Mutating a nanobody against an archaeal DUF3168 protein

The target is a DUF3168 domain-containing protein from a Nitrososphaeria archaeon, and the binder is a 116-residue nanobody.

Target sequence: MIELAQVVEDLLGELEGATGVSVRVGWRSEHDAYPLITLLMLDAGVEWASLDSRRFIYRLRFQIDIWHFSAEECDRLATRITARLAEWAYSRGYMGFRVESMRDVPSEEVYRKTVEVGFSLIG

Starting design: QVQLQESGGGLVQAGGSLRLSCVASGRISGRRLDVWFRQAPGKERKFVAAISDRKIGYAESVKGRFTISRDNAKNTVHLQMNSLKPEDTAVYYCHSIEFLRIAFYWGKGTQVTVSS

The two are predicted to dock like this:
């Protein structure tokens, strides 16, 4: 049995390890200091189950926002994050890792880059 | 902190019906995935049914007999179990994944026993 909480804890650690930037879950802080990385879960579902129901596959999708005073650092951090997570997903035996989108999002005082990733894992 | 509590289990004869409910003790607001699992003594936990905002899925062994549903206003997930068979005997657990907080909740389980 896979523990999704552990998967998410590992993901948070990979983000912090790849960037050296503080990582937070969700929209929990309006006044956080920058630079900052925030993590949201966009979707989770069961995409497949075996006939005997002992095995099934979760599909998880996440949004990662990079907040920084430098647009160039947002770009660099996004590259490090996507490379690190692809390697991590592969090493863990996760399936179908994809960077589903990457966008610059207007923000008043800092630059914000949004990265959406998804991967599947046996539950 | 949110805790899930299952109810509606019990002893029933084969062919009978039971309706399980899973109620959260705190708020789970926003988008989520709800899953029912079951575990027979000495066996691995098995997937039963899942419901999200966009789709519902069932284990093959329960298709056509079980129906999962969710009442968001009451923060409750249901599993209607019809045409019960002895092999449906298990402890049934509810599990919820709250997307916004990235939070994971488990119920303590409710026993379902189907006598032949």
């Amino acid at each position: 049995m896979i523990e999704l909480a552990q998967v998410v804890e590992d993901l948070l650690g990979e983000l912090e390890g790849a960037t050296g930037v503080s990582v937070r879950v969700g929209w929990r802080s309006e006044h956080d200091a920058y630079p900052l990385i925030t993590l949201l879960m966009l979707d989770a579902g069961v995409e497949w189950a075996s006939l005997d129901s002992r095995r099934f596959i979760y599909r998880l999708r996440f949004q990662i926002d990079i907040w920084h005073f430098s647009a160039e650092e947002c770009d660099r951090l996004a590259t490090r994050i996507t490379a690190r997570l692809a390697e991590w997903a592969y090493s863990r035996g996760y399936m179908g890792f994809r960077v589903e989108s990457m966008r610059d999002v207007p923000s008043e005082e800092v630059y914000r880059k949004t990265v959406e990733v998804g991967f599947s894992l046996i539950g | 902190q949110v805790q899930l509590q299952e109810s509606g289990g019990g002893l029933v004869q084969a062919g009978g019906s039971l309706r399980l409910s899973c109620v959260a003790s705190g708020r789970i607001s926003g988008r989520r995935l709800d899953v029912w699992f079951r575990q027979a003594p000495g066996k691995e936990r098995k997937f039963v049914a899942a419901i999200s905002d966009r789709k519902i899925g069932y284990a093959e062994s329960v298709k056509g007999r079980f129906t999962i549903s969710r009442d968001n206003a009451k923060n409750t997930v249901h599993l209607q179990m019809n045409s019960l068979k002895p092999e449906d005997t298990a402890v049934y657990y509810c599990h919820s994944i709250e997307f916004l907080r990235i939070a994971f909740y488990w119920g303590k389980g409710t026993q379902v026993t189907v006598s032949s």

Residues are numbered sequentially along each chain, without an antibody numbering scheme. All structures and effects described here come from computer prediction, not from experiment.

The starting design uses both its binding loops (CDRs) and its framework. In CDR3, Ile97, Phe99, Ile102 and Phe104 cover the target's Leu4–Val8 helix and strand residues including Leu39–Ala44. In CDR1, Leu33 rests on target Ala44, Gly45 and Tyr58. Framework Phe37 and Phe47 meet target Phe56, while the binder's Arg31 and Arg54 form salt bridges with target Asp43. All mutations below are in the binder.

1. Problem: Would p.Leu33Ile, in CDR1, be preferred over the starting design for engaging the target?

Solution: No, it is predicted to bind far worse. Leu33 lies against target Ala44, Gly45 and Tyr58, but with isoleucine no reliable pose emerges. The two side chains are isomers that branch at different carbons, so shape probably matters here.

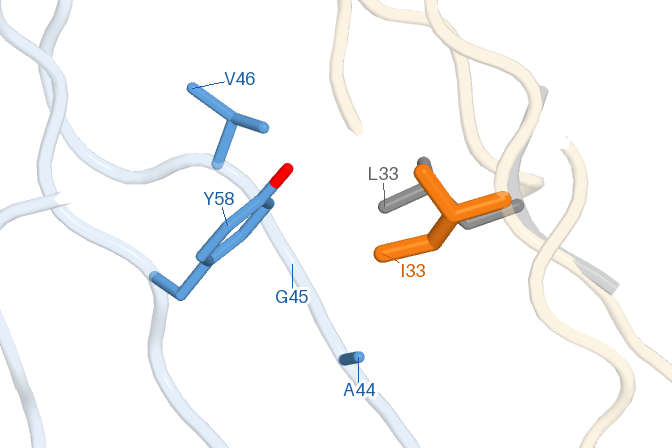
The p.Leu33Ile mutation beside target Ala44, Gly45, Val46 and Tyr58, with the old side chain gray, the new one orange and target residues blue. Here and below, any dashes link polar atoms that lie close in one sampled model; the text counts only contacts that most of the models share.

2. Problem: Can p.Arg54Ala/p.His95Ser, in CDR2 and CDR3, out-bind the starting design?

Solution: No, the prediction is roughly a tie, and the starting design stays. Binder Arg54 pairs with target Asp43 but also sits near the like-charged target Arg61, so alanine may remove an attraction and a repulsion together. His95 only grazes target Tyr58, and serine makes no lasting contact.

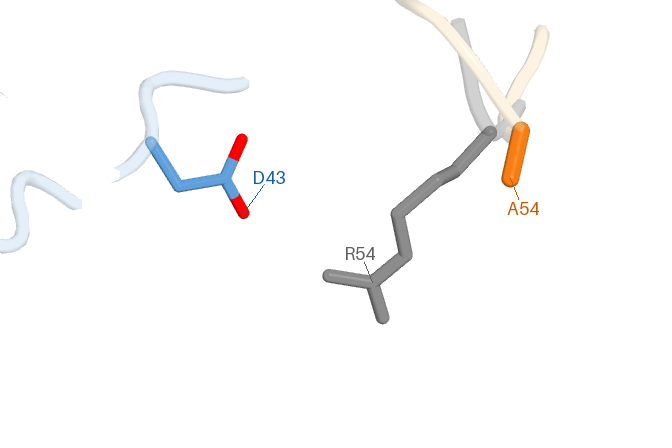
The p.Arg54Ala mutation with target Asp43.

3. Problem: What is the expected effect of p.Phe99Leu/p.Ile102Val, both in CDR3?

Solution: It is expected to diminish binding greatly. Phe99 covers target Met41 through Ala44, and Ile102 nestles among target Val8, Val25, Leu39, Leu40, Met41 and Phe62. With both shrunk, the binder has no dependable placement. Lost hydrophobic packing is plausible, though neither mutation is isolated.

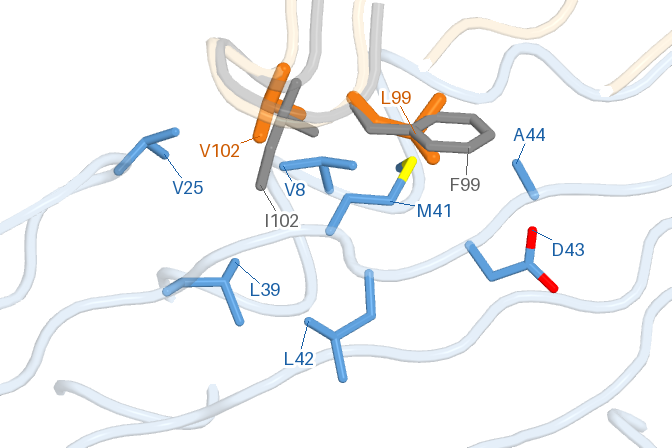
The p.Phe99Leu/p.Ile102Val mutations with target Val8, Val25, Leu39 and Met41 through Ala44.

4. Problem: Imagine the starting design with p.Leu100Met/p.Ile102Phe in CDR3. How would its affinity compare?

Solution: Predicted affinity is much lower, and the pose becomes uncertain. Leu100 merely brushes target Val25–Trp27 and Leu40, whereas Ile102 is closely surrounded. An aromatic ring may fit that hydrophobic site poorly, but the methionine could also contribute.

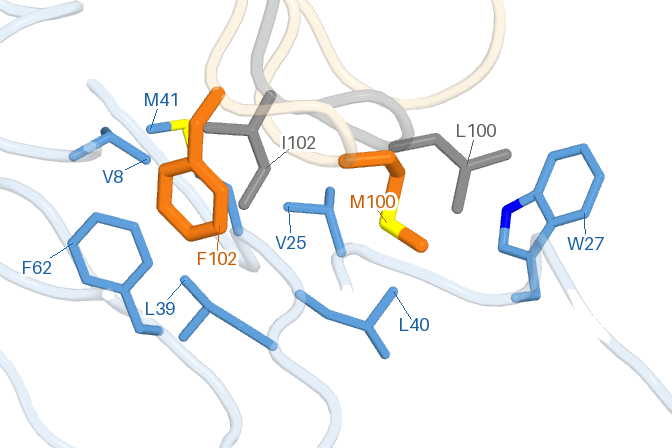
The p.Leu100Met/p.Ile102Phe variant laid onto the earlier pose, with target Val8, Val25, Trp27, Leu39–Met41 and Phe62.

5. Problem: True or false: p.Ile97Val, in CDR3, would boost affinity.

Solution: False; predicted affinity drops sharply. Ile97 touches target Leu4 and Met41, and valine, just one carbon smaller, yields no trustworthy pose. That extra reach may be needed to fill the space between helix and strand.

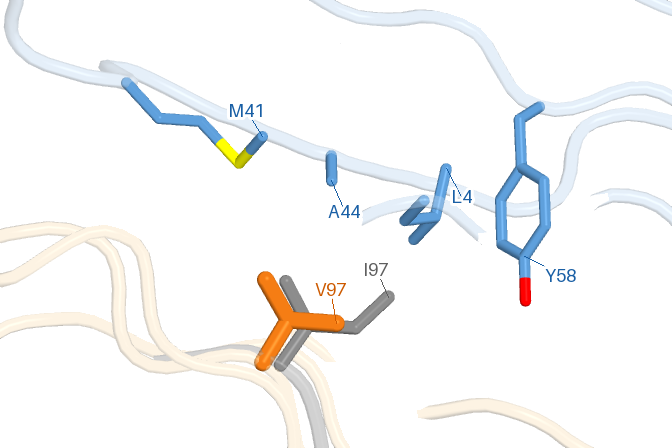
The p.Ile97Val mutation with target Leu4, Met41, Ala44 and Tyr58.

6. Problem: Would p.Gly30Asn, in CDR1, be preferred over the starting design?

Solution: Yes, it is predicted to bind better and becomes the best design so far. Neither glycine nor asparagine makes steady contact with the target, although framework Phe37 now reaches target Met1. The contacts do not clearly explain the gain.

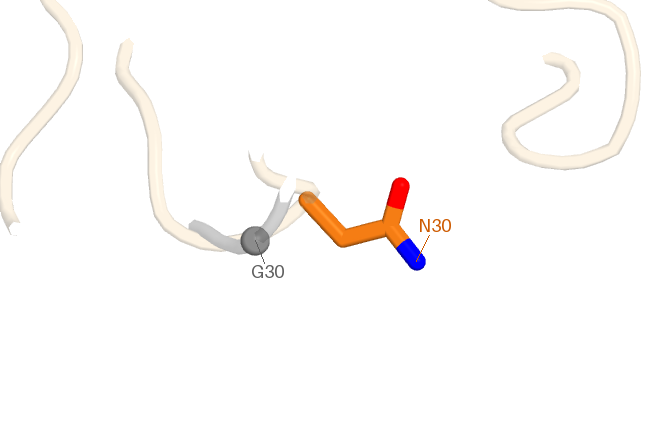
The p.Gly30Asn mutation, with no target residue near enough to draw.

7. Problem: Can p.Leu33Phe out-bind the best design so far?

Solution: No, it falls far short in the prediction. Leucine here sits on target Ala44 and Gly45, while phenylalanine leaves the pose unresolved. As with isoleucine, being hydrophobic seems insufficient without the matching shape.

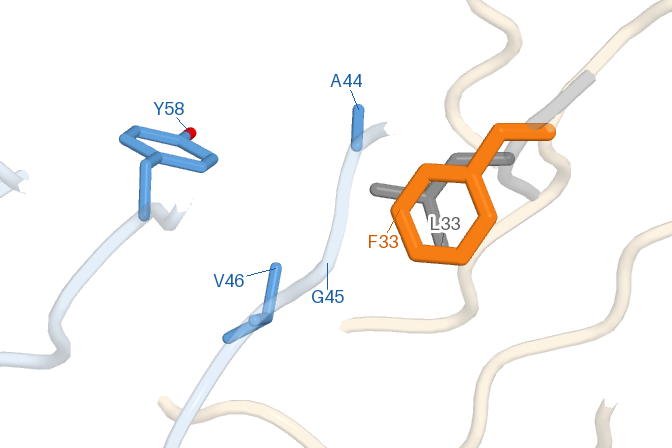
The p.Leu33Phe mutation with target Ala44, Gly45, Val46 and Tyr58.

8. Problem: What should p.Phe99Val/p.Leu100Ala do to binding?

Solution: It is expected to weaken binding severely. Phe99 now adds a backbone hydrogen bond with target Met41 to its packing along that strand, and Leu100 skims target Val25 and Leu40. Trimming both leaves no convincing pose, perhaps because too little hydrophobic surface remains.

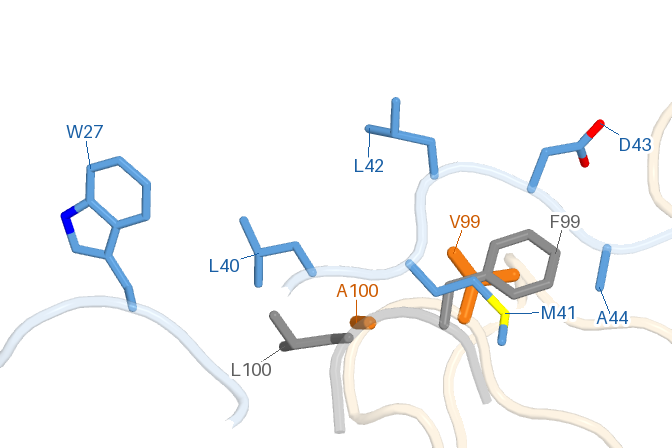
The p.Phe99Val/p.Leu100Ala mutations with target Trp27 and Leu40 through Ala44.

9. Problem: Imagine the best design so far with p.Gly57Ile in CDR2. How would its affinity compare?

Solution: Predicted affinity is higher, so Ile57 joins Asn30. Glycine makes no stable contact, whereas isoleucine reaches target Val46, Glu47 and Trp48. Binder Leu33 also regains target Tyr58. The added packing apparently outweighs two losses: Phe99's hydrogen bond to target Met41 and Ile102's contact with target Phe62.

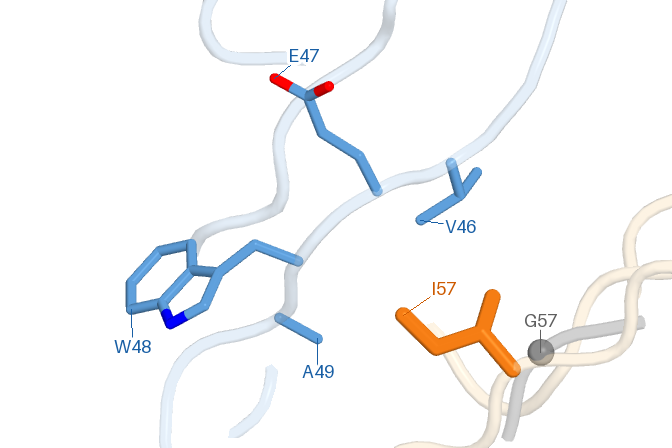
The p.Gly57Ile mutation with target Val46, Glu47, Trp48 and Ala49.

10. Problem: True or false: p.Ser52Gln/p.Phe99Leu, in CDR2 and CDR3, would boost affinity.

Solution: True, predicted affinity rises, and both are kept. Ser52 grazes target Ala44, and glutamine grazes Asp43 too. Leu99 retains target Met41, Asp43 and Ala44 but releases Leu42. Binder Leu100 gains a backbone hydrogen bond with target Met41, while Arg31 loses its bond to the target Leu42 backbone and Ile102 leaves target Leu40. Credit cannot be divided, but leucine is tolerated at 99 here. This casts suspicion on Val102 in candidate 3, although the background differs.

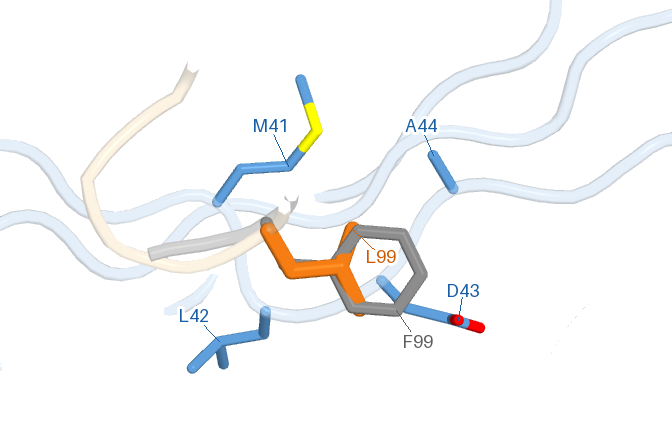
The p.Phe99Leu mutation with target Met41, Leu42, Asp43 and Ala44.

11. Problem: Would p.Lys55Arg/p.Arg101Gln, in CDR2 and CDR3, be preferred over the best design so far?

Solution: Yes, it is predicted to bind better, and both carry forward. Lys55 has no persistent partner, but the longer arginine forms a salt bridge with target Asp43. Arg101 only brushes target Val25–Trp27 and Leu40, whereas neutral glutamine settles against Trp27. Either new contact, or both, could explain the gain.

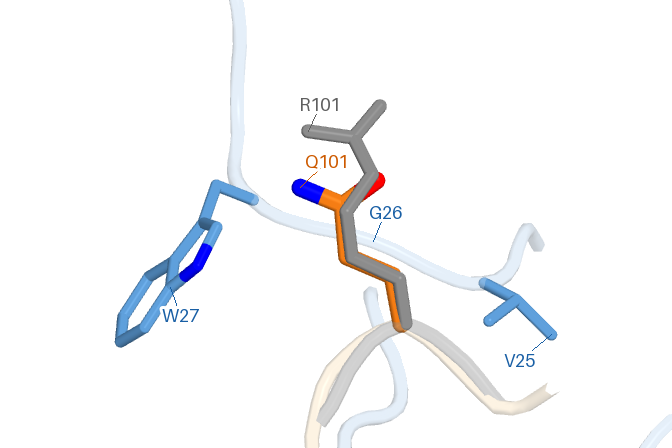
The p.Arg101Gln mutation with target Val25, Gly26 and Trp27.

12. Problem: Can p.Leu99Gln out-bind the best design so far?

Solution: No, it is predicted to fall short. Glutamine keeps contact with target Asp43 and hydrogen-bonds to the Ala44 backbone, but gives up leucine's packing on Met41 and Ala44. Binder Arg31 recovers its bond to target Leu42, while Arg55 loses its salt bridge. The new hydrogen bonds apparently do not repay these losses.

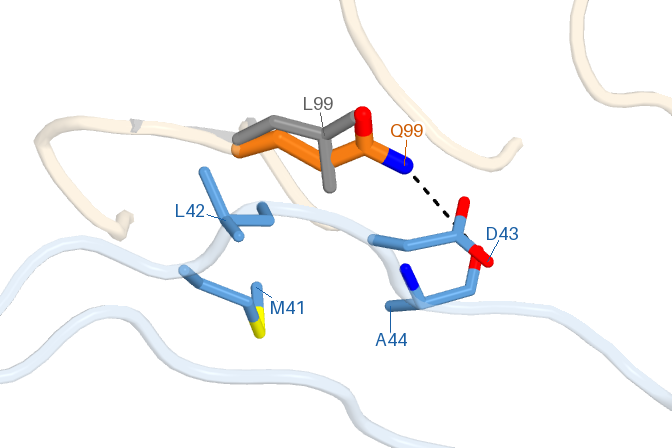
The p.Leu99Gln mutation with target Met41, Leu42, Asp43 and Ala44.

13. Problem: What is the expected effect of p.Ile102Leu/p.Phe104Gly, both in CDR3?

Solution: Binding is expected to diminish greatly, with no credible pose. Ile102 fits among target Val8, Val25, Leu39 and Met41, and Phe104 covers target Leu4, Ala5 and Val8. Reshaping one side chain and deleting the other probably disrupts the grip on the helix, though their shares are unknown.

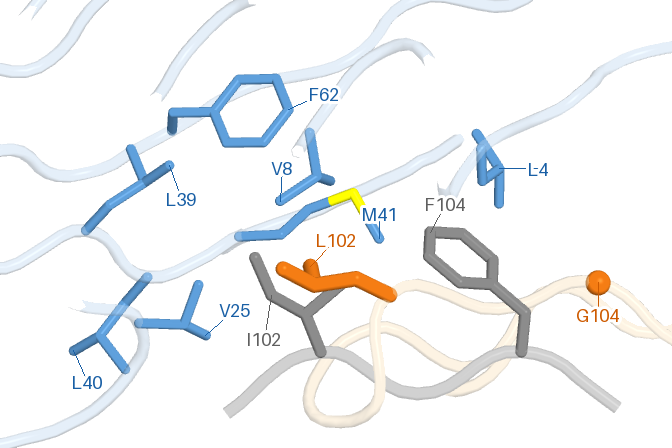
The p.Ile102Leu/p.Phe104Gly mutations with target Leu4, Val8, Val25, Leu39–Met41 and Phe62.

14. Problem: Imagine a version differing from the best design so far only by p.Leu33Asp. How would its affinity compare?

Solution: Modelled affinity is far lower, and no firm pose remains. Aspartate branches like leucine but is shorter and charged. Target Ala44, Gly45 and Tyr58 offer no positive partner, so burying it there is probably costly.

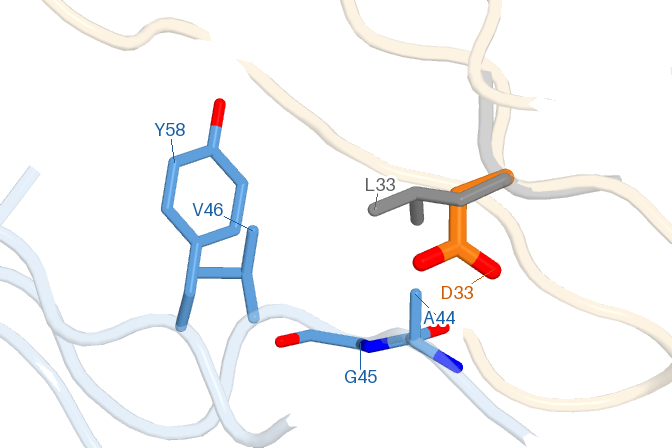
The p.Leu33Asp variant laid onto the earlier pose, with target Ala44, Gly45, Val46 and Tyr58.

15. Problem: True or false: p.Phe104Tyr would boost affinity.

Solution: False; predicted affinity falls steeply. Tyrosine keeps target Leu4 and Ala5 and hydrogen-bonds to the Leu4 backbone, but loses Val8. Binder Leu33 also slips off target Ala44 and Gly45. Accommodating the hydroxyl may shift the binder and spoil packing elsewhere.

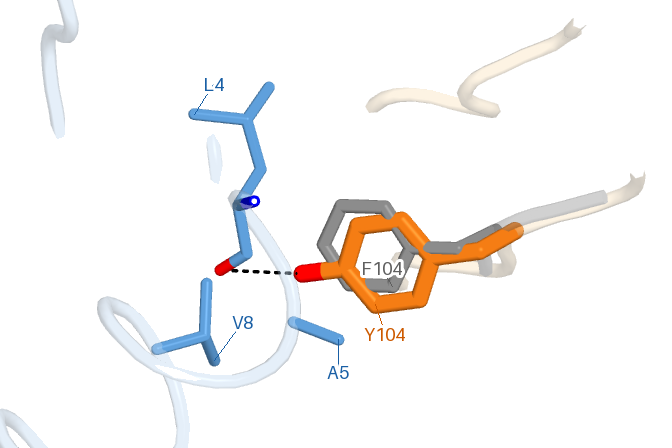
The p.Phe104Tyr mutation with target Leu4, Ala5 and Val8.

16. Problem: Would p.Phe104Ser be preferred over the best design so far?

Solution: No, it is predicted to bind much worse, without a settled pose. Small, polar serine presumably cannot replace the ring covering target Leu4, Ala5 and Val8. Together with the tyrosine result, this suggests a need for nonpolar bulk.

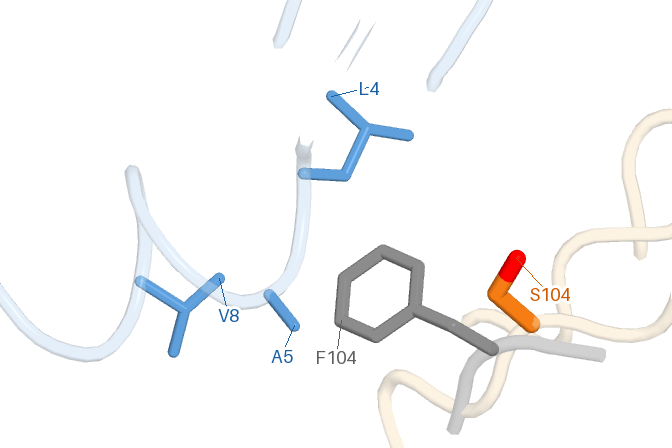
The p.Phe104Ser mutation with target Leu4, Ala5 and Val8.

17. Problem: Can p.Leu33Phe, on the present background, out-bind the best design so far?

Solution: No, it again falls far short in the prediction. This time a pose holds: the ring keeps target Ala44, Gly45 and Tyr58 and adds Val46. Binder Leu99 gains target Leu42, but Ala50 loses target Val46. Crowding is possible, though the contacts alone do not explain so large a drop.

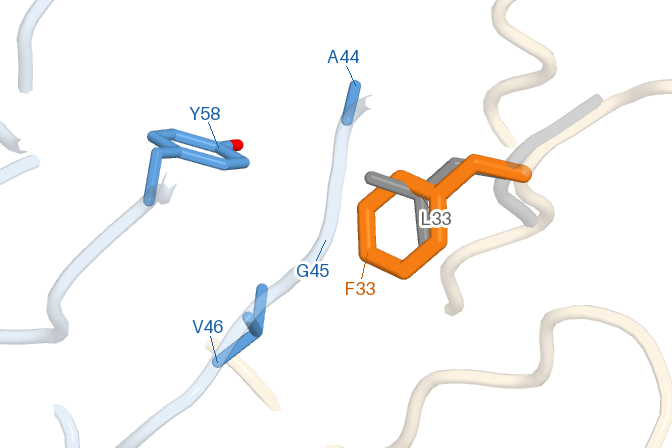
The p.Leu33Phe mutation with target Ala44, Gly45, Val46 and Tyr58.

The best design overall is candidate 11, carrying p.Gly30Asn/p.Ser52Gln/p.Lys55Arg/p.Gly57Ile/p.Phe99Leu/p.Arg101Gln. It is predicted to bind far better than the starting design, with a confidently modelled interface.

Final design: QVQLQESGGGLVQAGGSLRLSCVASGRISNRRLDVWFRQAPGKERKFVAAIQDRRIIYAESVKGRFTISRDNAKNTVHLQMNSLKPEDTAVYYCHSIELLQIAFYWGKGTQVTVSS

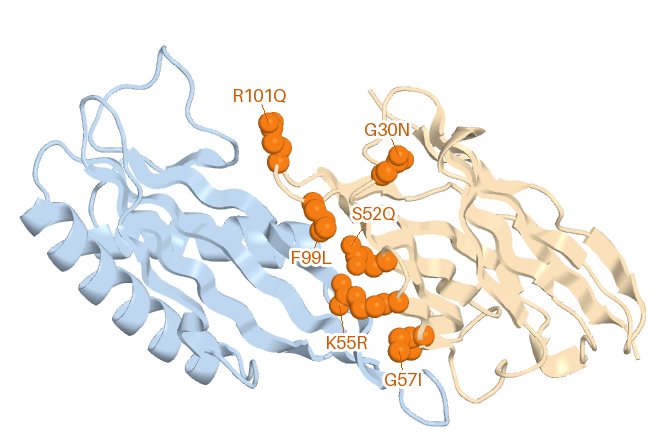
The whole final complex, with the target pale blue, the binder pale orange and side chains that differ from the start as orange spheres.

For this target, the predictions favor closely fitted hydrophobic side chains: binder Leu33 on target Ala44, Gly45 and Tyr58, Ile97 on target Leu4, and Phe104 on the target helix. Binder Ile102 fills the site between helix and strands, and every candidate changing it fares badly, though it is never changed alone. At binder position 99, leucine or phenylalanine suits the target strand around Met41. Framework Phe37 and Phe47, never varied, cover target Phe56.

Around this core, the predictions favor binder Ile57 on target Val46 and, for unclear reasons, Asn30. They also favor two pairs tested only as pairs: Gln52 with Leu99, and Arg55 (facing target Asp43) with Gln101 (against target Trp27). They disfavor reshaping Leu33, shortening Ile97, and putting polar side chains at 33, 99 or 104, even where a new hydrogen bond forms.